# Substitutions in a helical minibinder against ApaG

The target was ApaG, a gammaproteobacterial protein annotated as a Co2+/Mg2+ efflux protein. Its binding site lay mainly on β-strands, where hydrophobic and charged side chains were exposed together.

Target sequence: MNIEAYVDISVKVEYLGVEERGRLFQHAFAYKIRITNFSTHNIQLLDRHWWIFDSDGKLTEVSGEGVVGQTPTFAPNQDFEYTSWALIDTHIGTMKGEFGFIDLETDTRFVVQIPEFTLAHPGVLQ

Starting binder sequence: MSDDKKEEEELKSILEMLEEFAEDLKKQIKRAMSGEDPPPGGPQDQSLEDLEIMYTFMERRLKKLKKELKKKKKQ

Backbone model:
Amino acid sequence: MNIEAYVDISVKVEYLGVEERGRLFQHAFAYKIRITNFSTHNIQLLDRHWWIFDSDGKLTEVSGEGVVGQTPTFAPNQDFEYTSWALIDTHIGTMKGEFGFIDLETDTRFVVQIPEFTLAHPGVLQ
Amino acid sequence: MSDDKKEEEELKSILEMLEEFAEDLKKQIKRAMSGEDPPPGGPQDQSLEDLEIMYTFMERRLKKLKKELKKKKKQ
């Protein structure tokens, strides 16, 4: 079974505003992630890896164990939602990433790609 | 339904999302200040400074949204 094809990821983005920090402006975005296990196996989220691009071409990488301090387990059809945030130096940018999982029934690891999404001020894109 | 009603429902949805996020940020800040969890600041954790900055962004956004929602209700 290609189990990663049965894990659904959806994203909602909200612009929070801009703040001057030193000589640069930082634009803040909240993003809400919903992860749903449509496979027939129990799986567990272990880690995340994010690539965050601003419109000037700056790349910020973030990786680590879990999400929001958790490594949730998903029974078939179970979901998990969390909200996190990103700061970028421009009013528009993109994020993409990967979630690392383990299939608890086969004891094998797999990766789910998080499709690229836009960080943008409301009314510019969305 | 009017355009004002659609905007009101959209504002409520955004407000709910951000209120949940604000509550989570408060919990993370309390944990960082109390030392119950590892302090923020590692590559996998959020620093107390970053959490406080994000809370400030969020509080300002919530205030603006609540003000907009009040305007829609007064129509």

The 75-residue binder presented two helices joined by a loop. Helix 1 lay against target K12, E14, A30, K32 and T83 to W85, while helix 2 met target L16, E19, R21, W85 and L87. All structures were models, and effects on binding were computed from them rather than measured. Each design was made from, and compared with, the best one so far, called the working design.

## I53Y

Binder I53, in helix 2, only grazed target R21. Its substitution by tyrosine left predicted binding essentially unchanged and was not kept. The ring rested against target E19 and R21, but the added contact brought no evident gain.

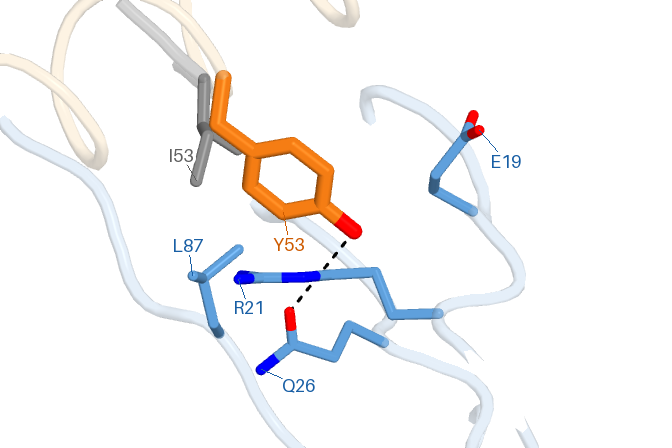
I53Y is shown with the old side chain in gray, the new one in orange, and target E19, R21, Q26 and L87 in blue. Here and below, any dashes link polar atoms that lie close in one sampled model; a bond that most other predictions lack is treated as absent in the text.

## S47D

In the binder's loop, S47 had no lasting contact with ApaG. S47D was computed to be neutral and was set aside. The aspartate found no partner either, which probably explained the indifference.

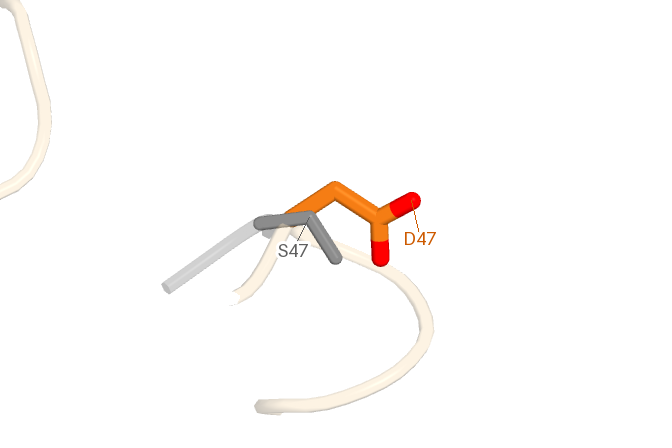
S47D is shown with no target residue near enough to draw.

## F21L

F21L replaced an aromatic ring in helix 1 that lay against target A30, T83, S84 and W85. The substitution was predicted to improve binding, and this became the working design. Leucine held on to target T83, S84 and W85 but not A30. It may have fitted this surface more easily, although the contacts alone did not explain the gain.

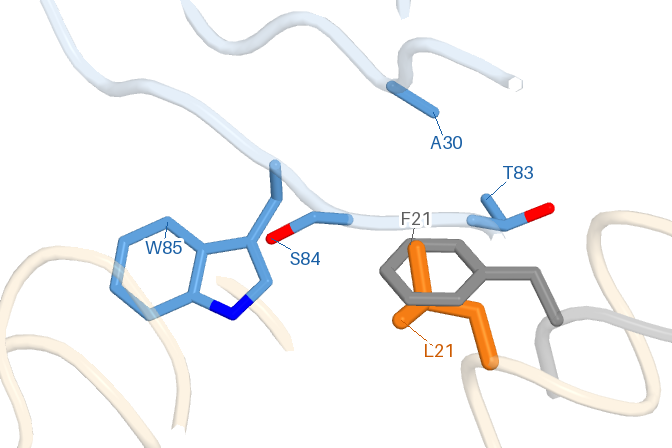
F21L is shown beside target A30, T83, S84 and W85.

## P43G and M54V

P43G replaced a loop proline that brushed target R48, S84 and W85, and M54V shortened a helix 2 side chain that contacted target A28, W85 and L87. Together they were computed to be favorable, and both were carried forward.

Binder V54 stayed against target W85 and L87, while G43 made only light contact. Elsewhere, binder P40 reached target E65 and binder L51 reached target W85, though some packing on target L16 was lost. Glycine may have let the loop settle, or the compact valine may have suited the hydrophobic patch; their effects were not separated.

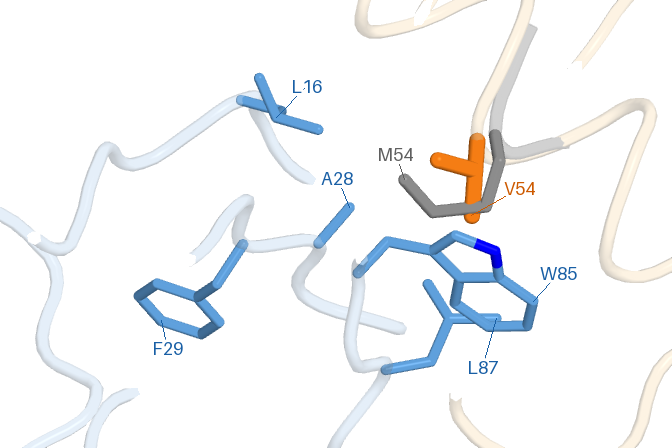
M54V is shown with target L16, A28, F29, W85 and L87.

## M17E

Binder M17, in helix 1, stretched across target E14, A30, Y31, K32 and T83. A glutamate here was predicted to impair binding severely, so methionine stayed. The binder shifted, and its E17 formed a salt bridge with target K12 but sat near the like charge of target E14. Binder S13, I14 and L18 also lost contacts. The new polar interactions apparently could not replace methionine's broad nonpolar packing.

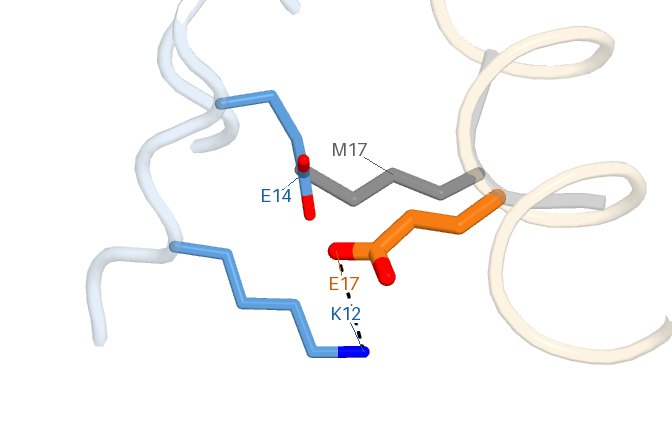
M17E is shown near target K12 and E14, with the old binder laid onto the new pose.

## L25K

L25K placed a charge at a helix 1 position that made only glancing contact with target W85. It was computed to be strongly unfavorable and was dropped. Lysine touched that tryptophan just as lightly, while the binder loop's backbone hydrogen bonds rearranged, including loss of the link from binder G41 to target V68. Direct contacts did not explain the penalty; leucine may have supported the binder's own fold.

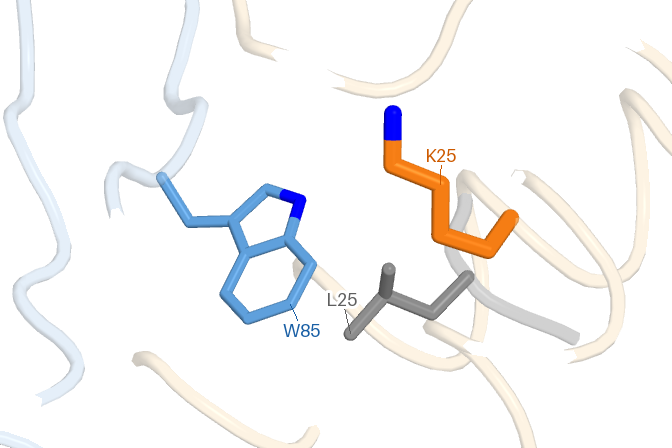
L25K is shown next to target W85.

## L18A and Q44S

This design shortened two binder side chains to alanine and serine. L18 in helix 1 had contacted target L16, and Q44 in the loop had nestled among target I52, V62, W85, A86 and L87, hydrogen bonding to the backbone of the last. The pair was predicted to impair binding greatly, and neither was retained.

Binder A18 had no steady partner, S44 only skimmed target R48 and V62, and the loop lost backbone hydrogen bonds. Reduced packing at either position could have been responsible.

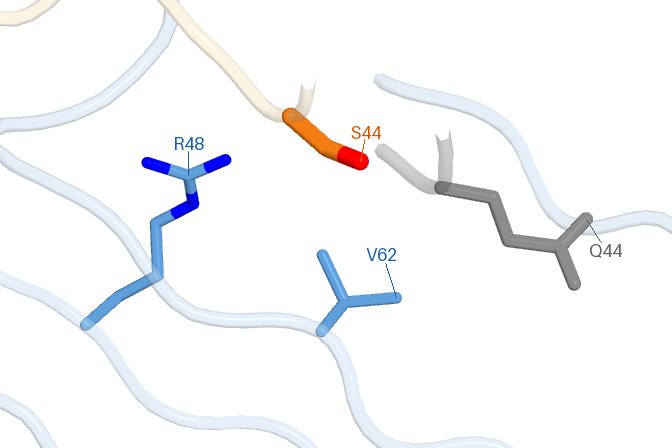
Q44S is shown near target R48 and V62, with the old binder superimposed on the new pose.

## I53Y and F57A

I53Y returned, now paired with F57A in the same helix. Binder I53 had lightly touched target R21, Q26 and L87, whereas F57 had covered target L16 to E19 and A28. The combination was computed to be favorable and entered the working design.

Binder Y53 lay against target E19, R21, Q26 and L87 and hydrogen bonded to the backbones of E19 and Q26. Binder A57 kept only target L16. Because I53Y alone had been neutral, removing the phenylalanine may have made room for the tyrosine. However, F57A was never tested alone, and the working design had changed in the meantime.

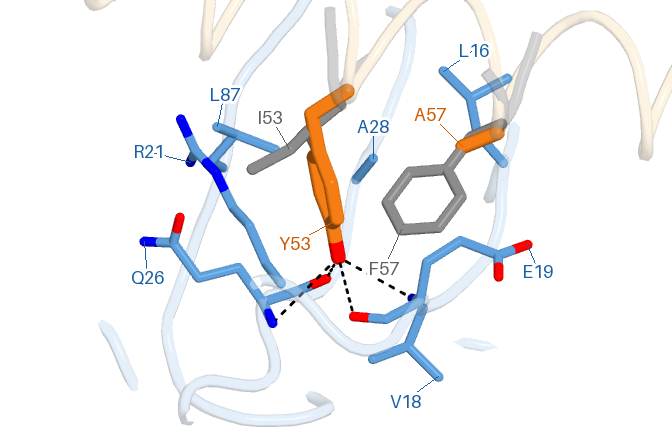
I53Y and F57A are shown among target L16, V18, E19, R21, Q26, A28 and L87.

## E49D

Binder E49, in helix 2, leaned on target R21 and formed a salt bridge with it. Shortening it to aspartate made no appreciable difference to predicted binding, and glutamate remained. D49 hydrogen bonded to the arginine through its backbone instead. The salt bridge may have been dispensable because binder D50 also paired with that arginine.

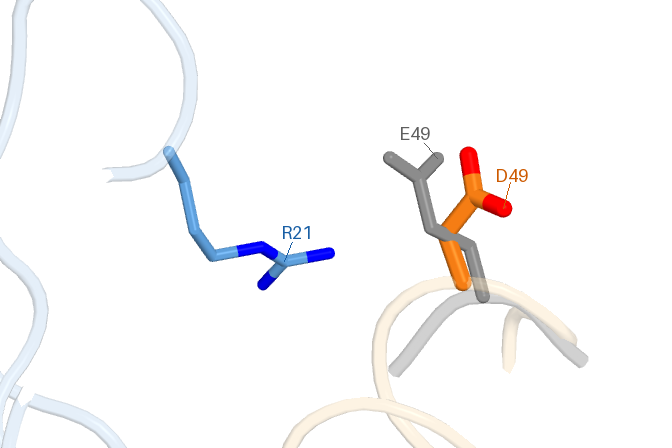
E49D is shown beside target R21.

## I14T and Q44P

I14T altered a helix 1 residue resting on target E14, and Q44P altered the loop glutamine, which in the current model only brushed target W85. The computed effect was neutral, so the working design stood. Binder T14 kept its contact and hydrogen bonded to target K12, while P44 met target V62. This tolerance suggested that the glutamine was not essential in this background.

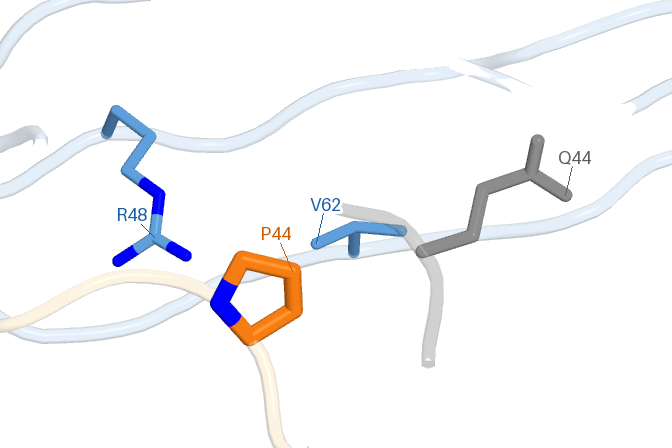
Q44P is shown with target R48 and V62, the old binder overlaid on the new pose.

## I14T

On its own, I14T again replaced the binder isoleucine lying on target E14. It was predicted neither to improve nor to impair binding and was not adopted. Threonine preserved the packing and hydrogen bonded to target K12, a bond that may have gained little in competition with water.

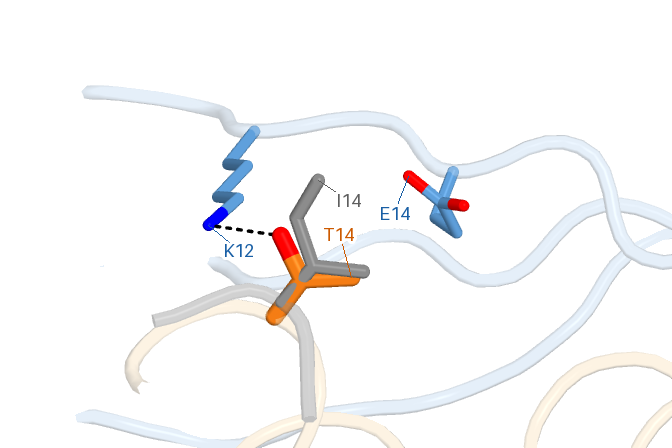
I14T is shown with target K12 and E14.

## L18V and D50G

L18V trimmed a helix 1 leucine touching target E14 and L16. D50G removed a helix 2 side chain that paired with target R21 and contacted target L87. This design was computed to be highly unfavorable and was discarded.

Binder V18 reached only target L16, G50 scarcely met target R21, and binder E49 also lost its salt bridge to that arginine. The loss of charge pairing was a plausible cause, but so was the smaller residue at position 18.

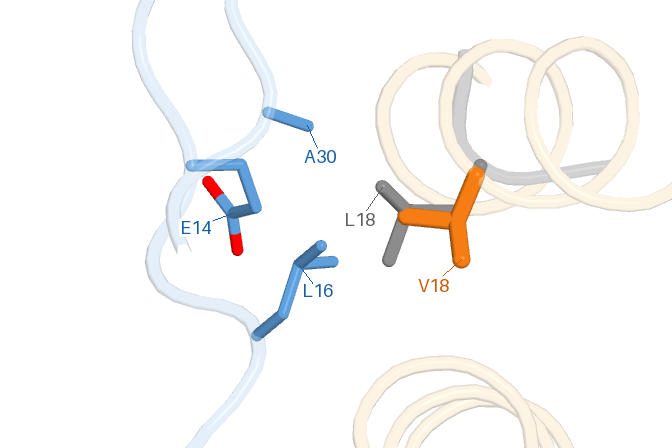
L18V is shown near target E14, L16 and A30.

## M58A

Binder M58, in helix 2, lay against target L16. Truncation to alanine was predicted to improve binding and was kept. A58 hardly reached that leucine, and binder R61 lost its hydrogen bond to the backbone of target Y15. However, binder L21 gained target A30, and the backbones of binder G41 and G42 hydrogen bonded to target E65 and R48, respectively. The benefit thus seemed indirect, with less bulk perhaps allowing better seating elsewhere.

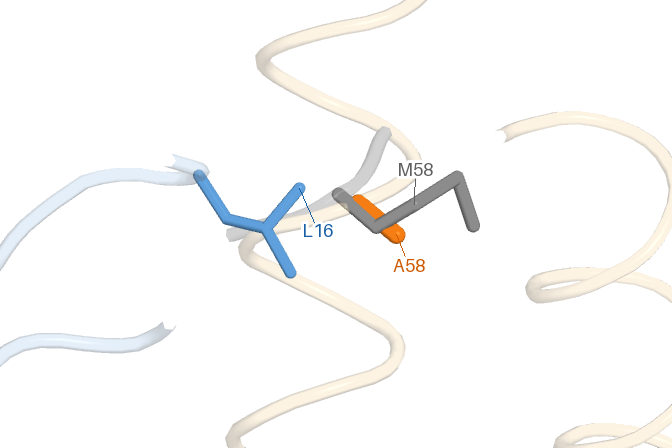
M58A is shown beside target L16.

## L21Q and Y53V

L21Q introduced a polar group where binder leucine had contacted target A30, T83 and S84. Y53V removed the binder ring held against target E19, R21, Q26 and L87. The substitutions were predicted to impair binding and were not carried forward.

Binder Q21 lay along target T83 to W85 and hydrogen bonded to the backbone of S84. Binder V53 still touched target E19 and R21 but lacked tyrosine's reach and hydrogen bonds. That loss, or the cost of partly burying an amide, could have accounted for the result.

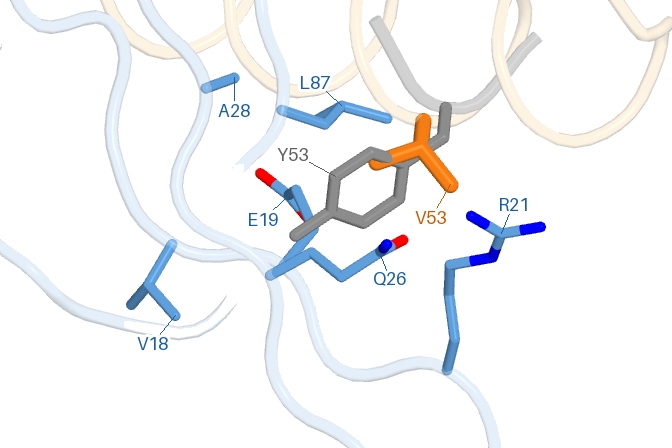
Y53V is shown among target V18, E19, R21, Q26, A28 and L87.

## G43L

G43L added a side chain to a loop residue whose backbone hydrogen bonded to target S84. Predicted binding stayed about level, and glycine was retained. Leucine lost that bond and only grazed target R48, S84 and W85. Its tolerance argued against a strict need for glycine's flexibility here.

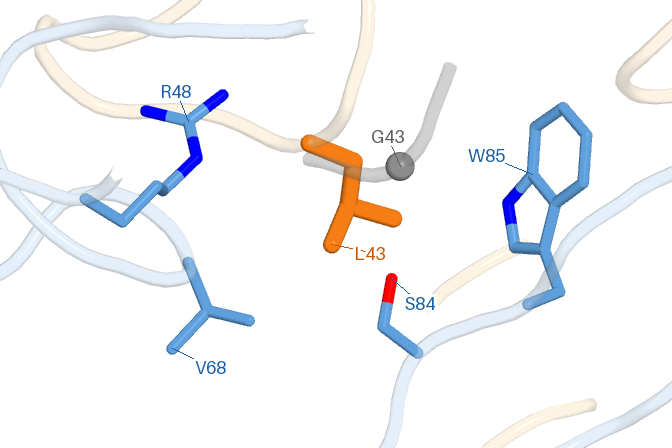
G43L is shown with target R48, V68, S84 and W85.

## Q28N

Binder Q28, in helix 1, had no persistent target contact. Its substitution by asparagine was computed to have little effect and was not kept. N28 also stayed clear of ApaG, consistent with a peripheral position, although binder G41 lost its backbone bond to target E65.

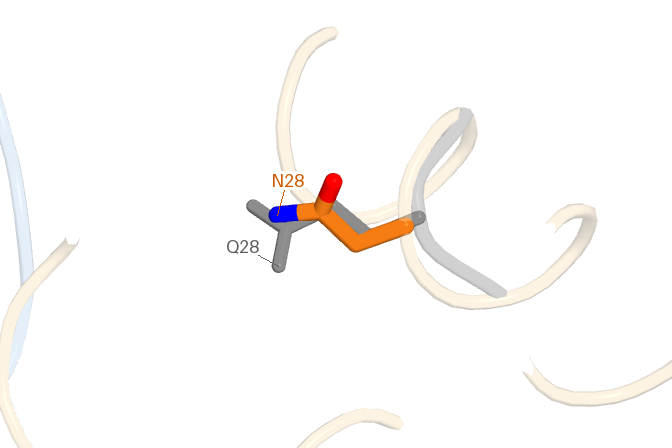
Q28N is shown without target residues, none being close enough to draw.

## The resulting design and the preferences of ApaG

The best design overall carried F21L, P43G, I53Y, M54V, F57A and M58A, which together were predicted to improve binding greatly over the start. Its interface was modelled with confidence.

Final binder sequence: MSDDKKEEEELKSILEMLEELAEDLKKQIKRAMSGEDPPPGGGQDQSLEDLEYVYTAAERRLKKLKKELKKKKKQ

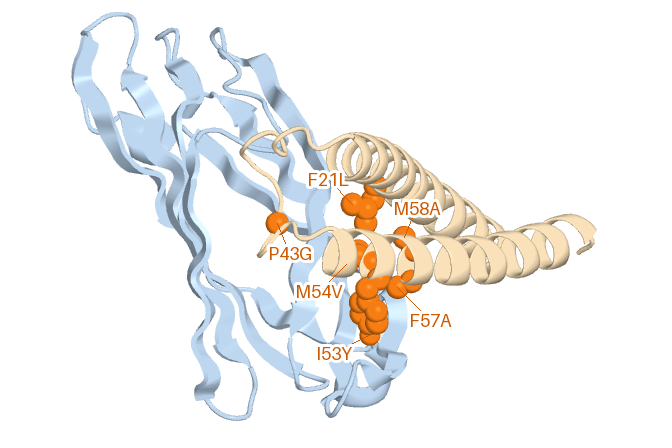
The whole final complex is shown with the target in pale blue, the binder in pale orange and the substituted side chains as orange spheres.

Along binder helix 1, the predictions favored nonpolar side chains: methionine at 17 across target A30 to K32, and leucine rather than phenylalanine at 21 against target T83 and S84. Leucine at 18, beside target L16, also seemed worth preserving, although it was only changed in paired substitutions. The binder loop used its backbone to hydrogen bond to target R48, E65, V68, G69 and S84, and it tolerated leucine at 43 or proline at 44.

Along helix 2, the favored arrangement combined a tyrosine at 53, reaching the backbone of target E19 and Q26, with a compact valine at 54 on target W85 and L87 and alanines at 57 and 58 near target L16. Complementary charges flanked it, with binder E49 and D50 facing target R21, and binder R60 and R61 facing target E19 and E14.

The predictions argued against glutamate at binder position 17, lysine at 25, shortening 18 together with 44 or 50, and pairing a polar residue at 21 with loss of the tyrosine at 53.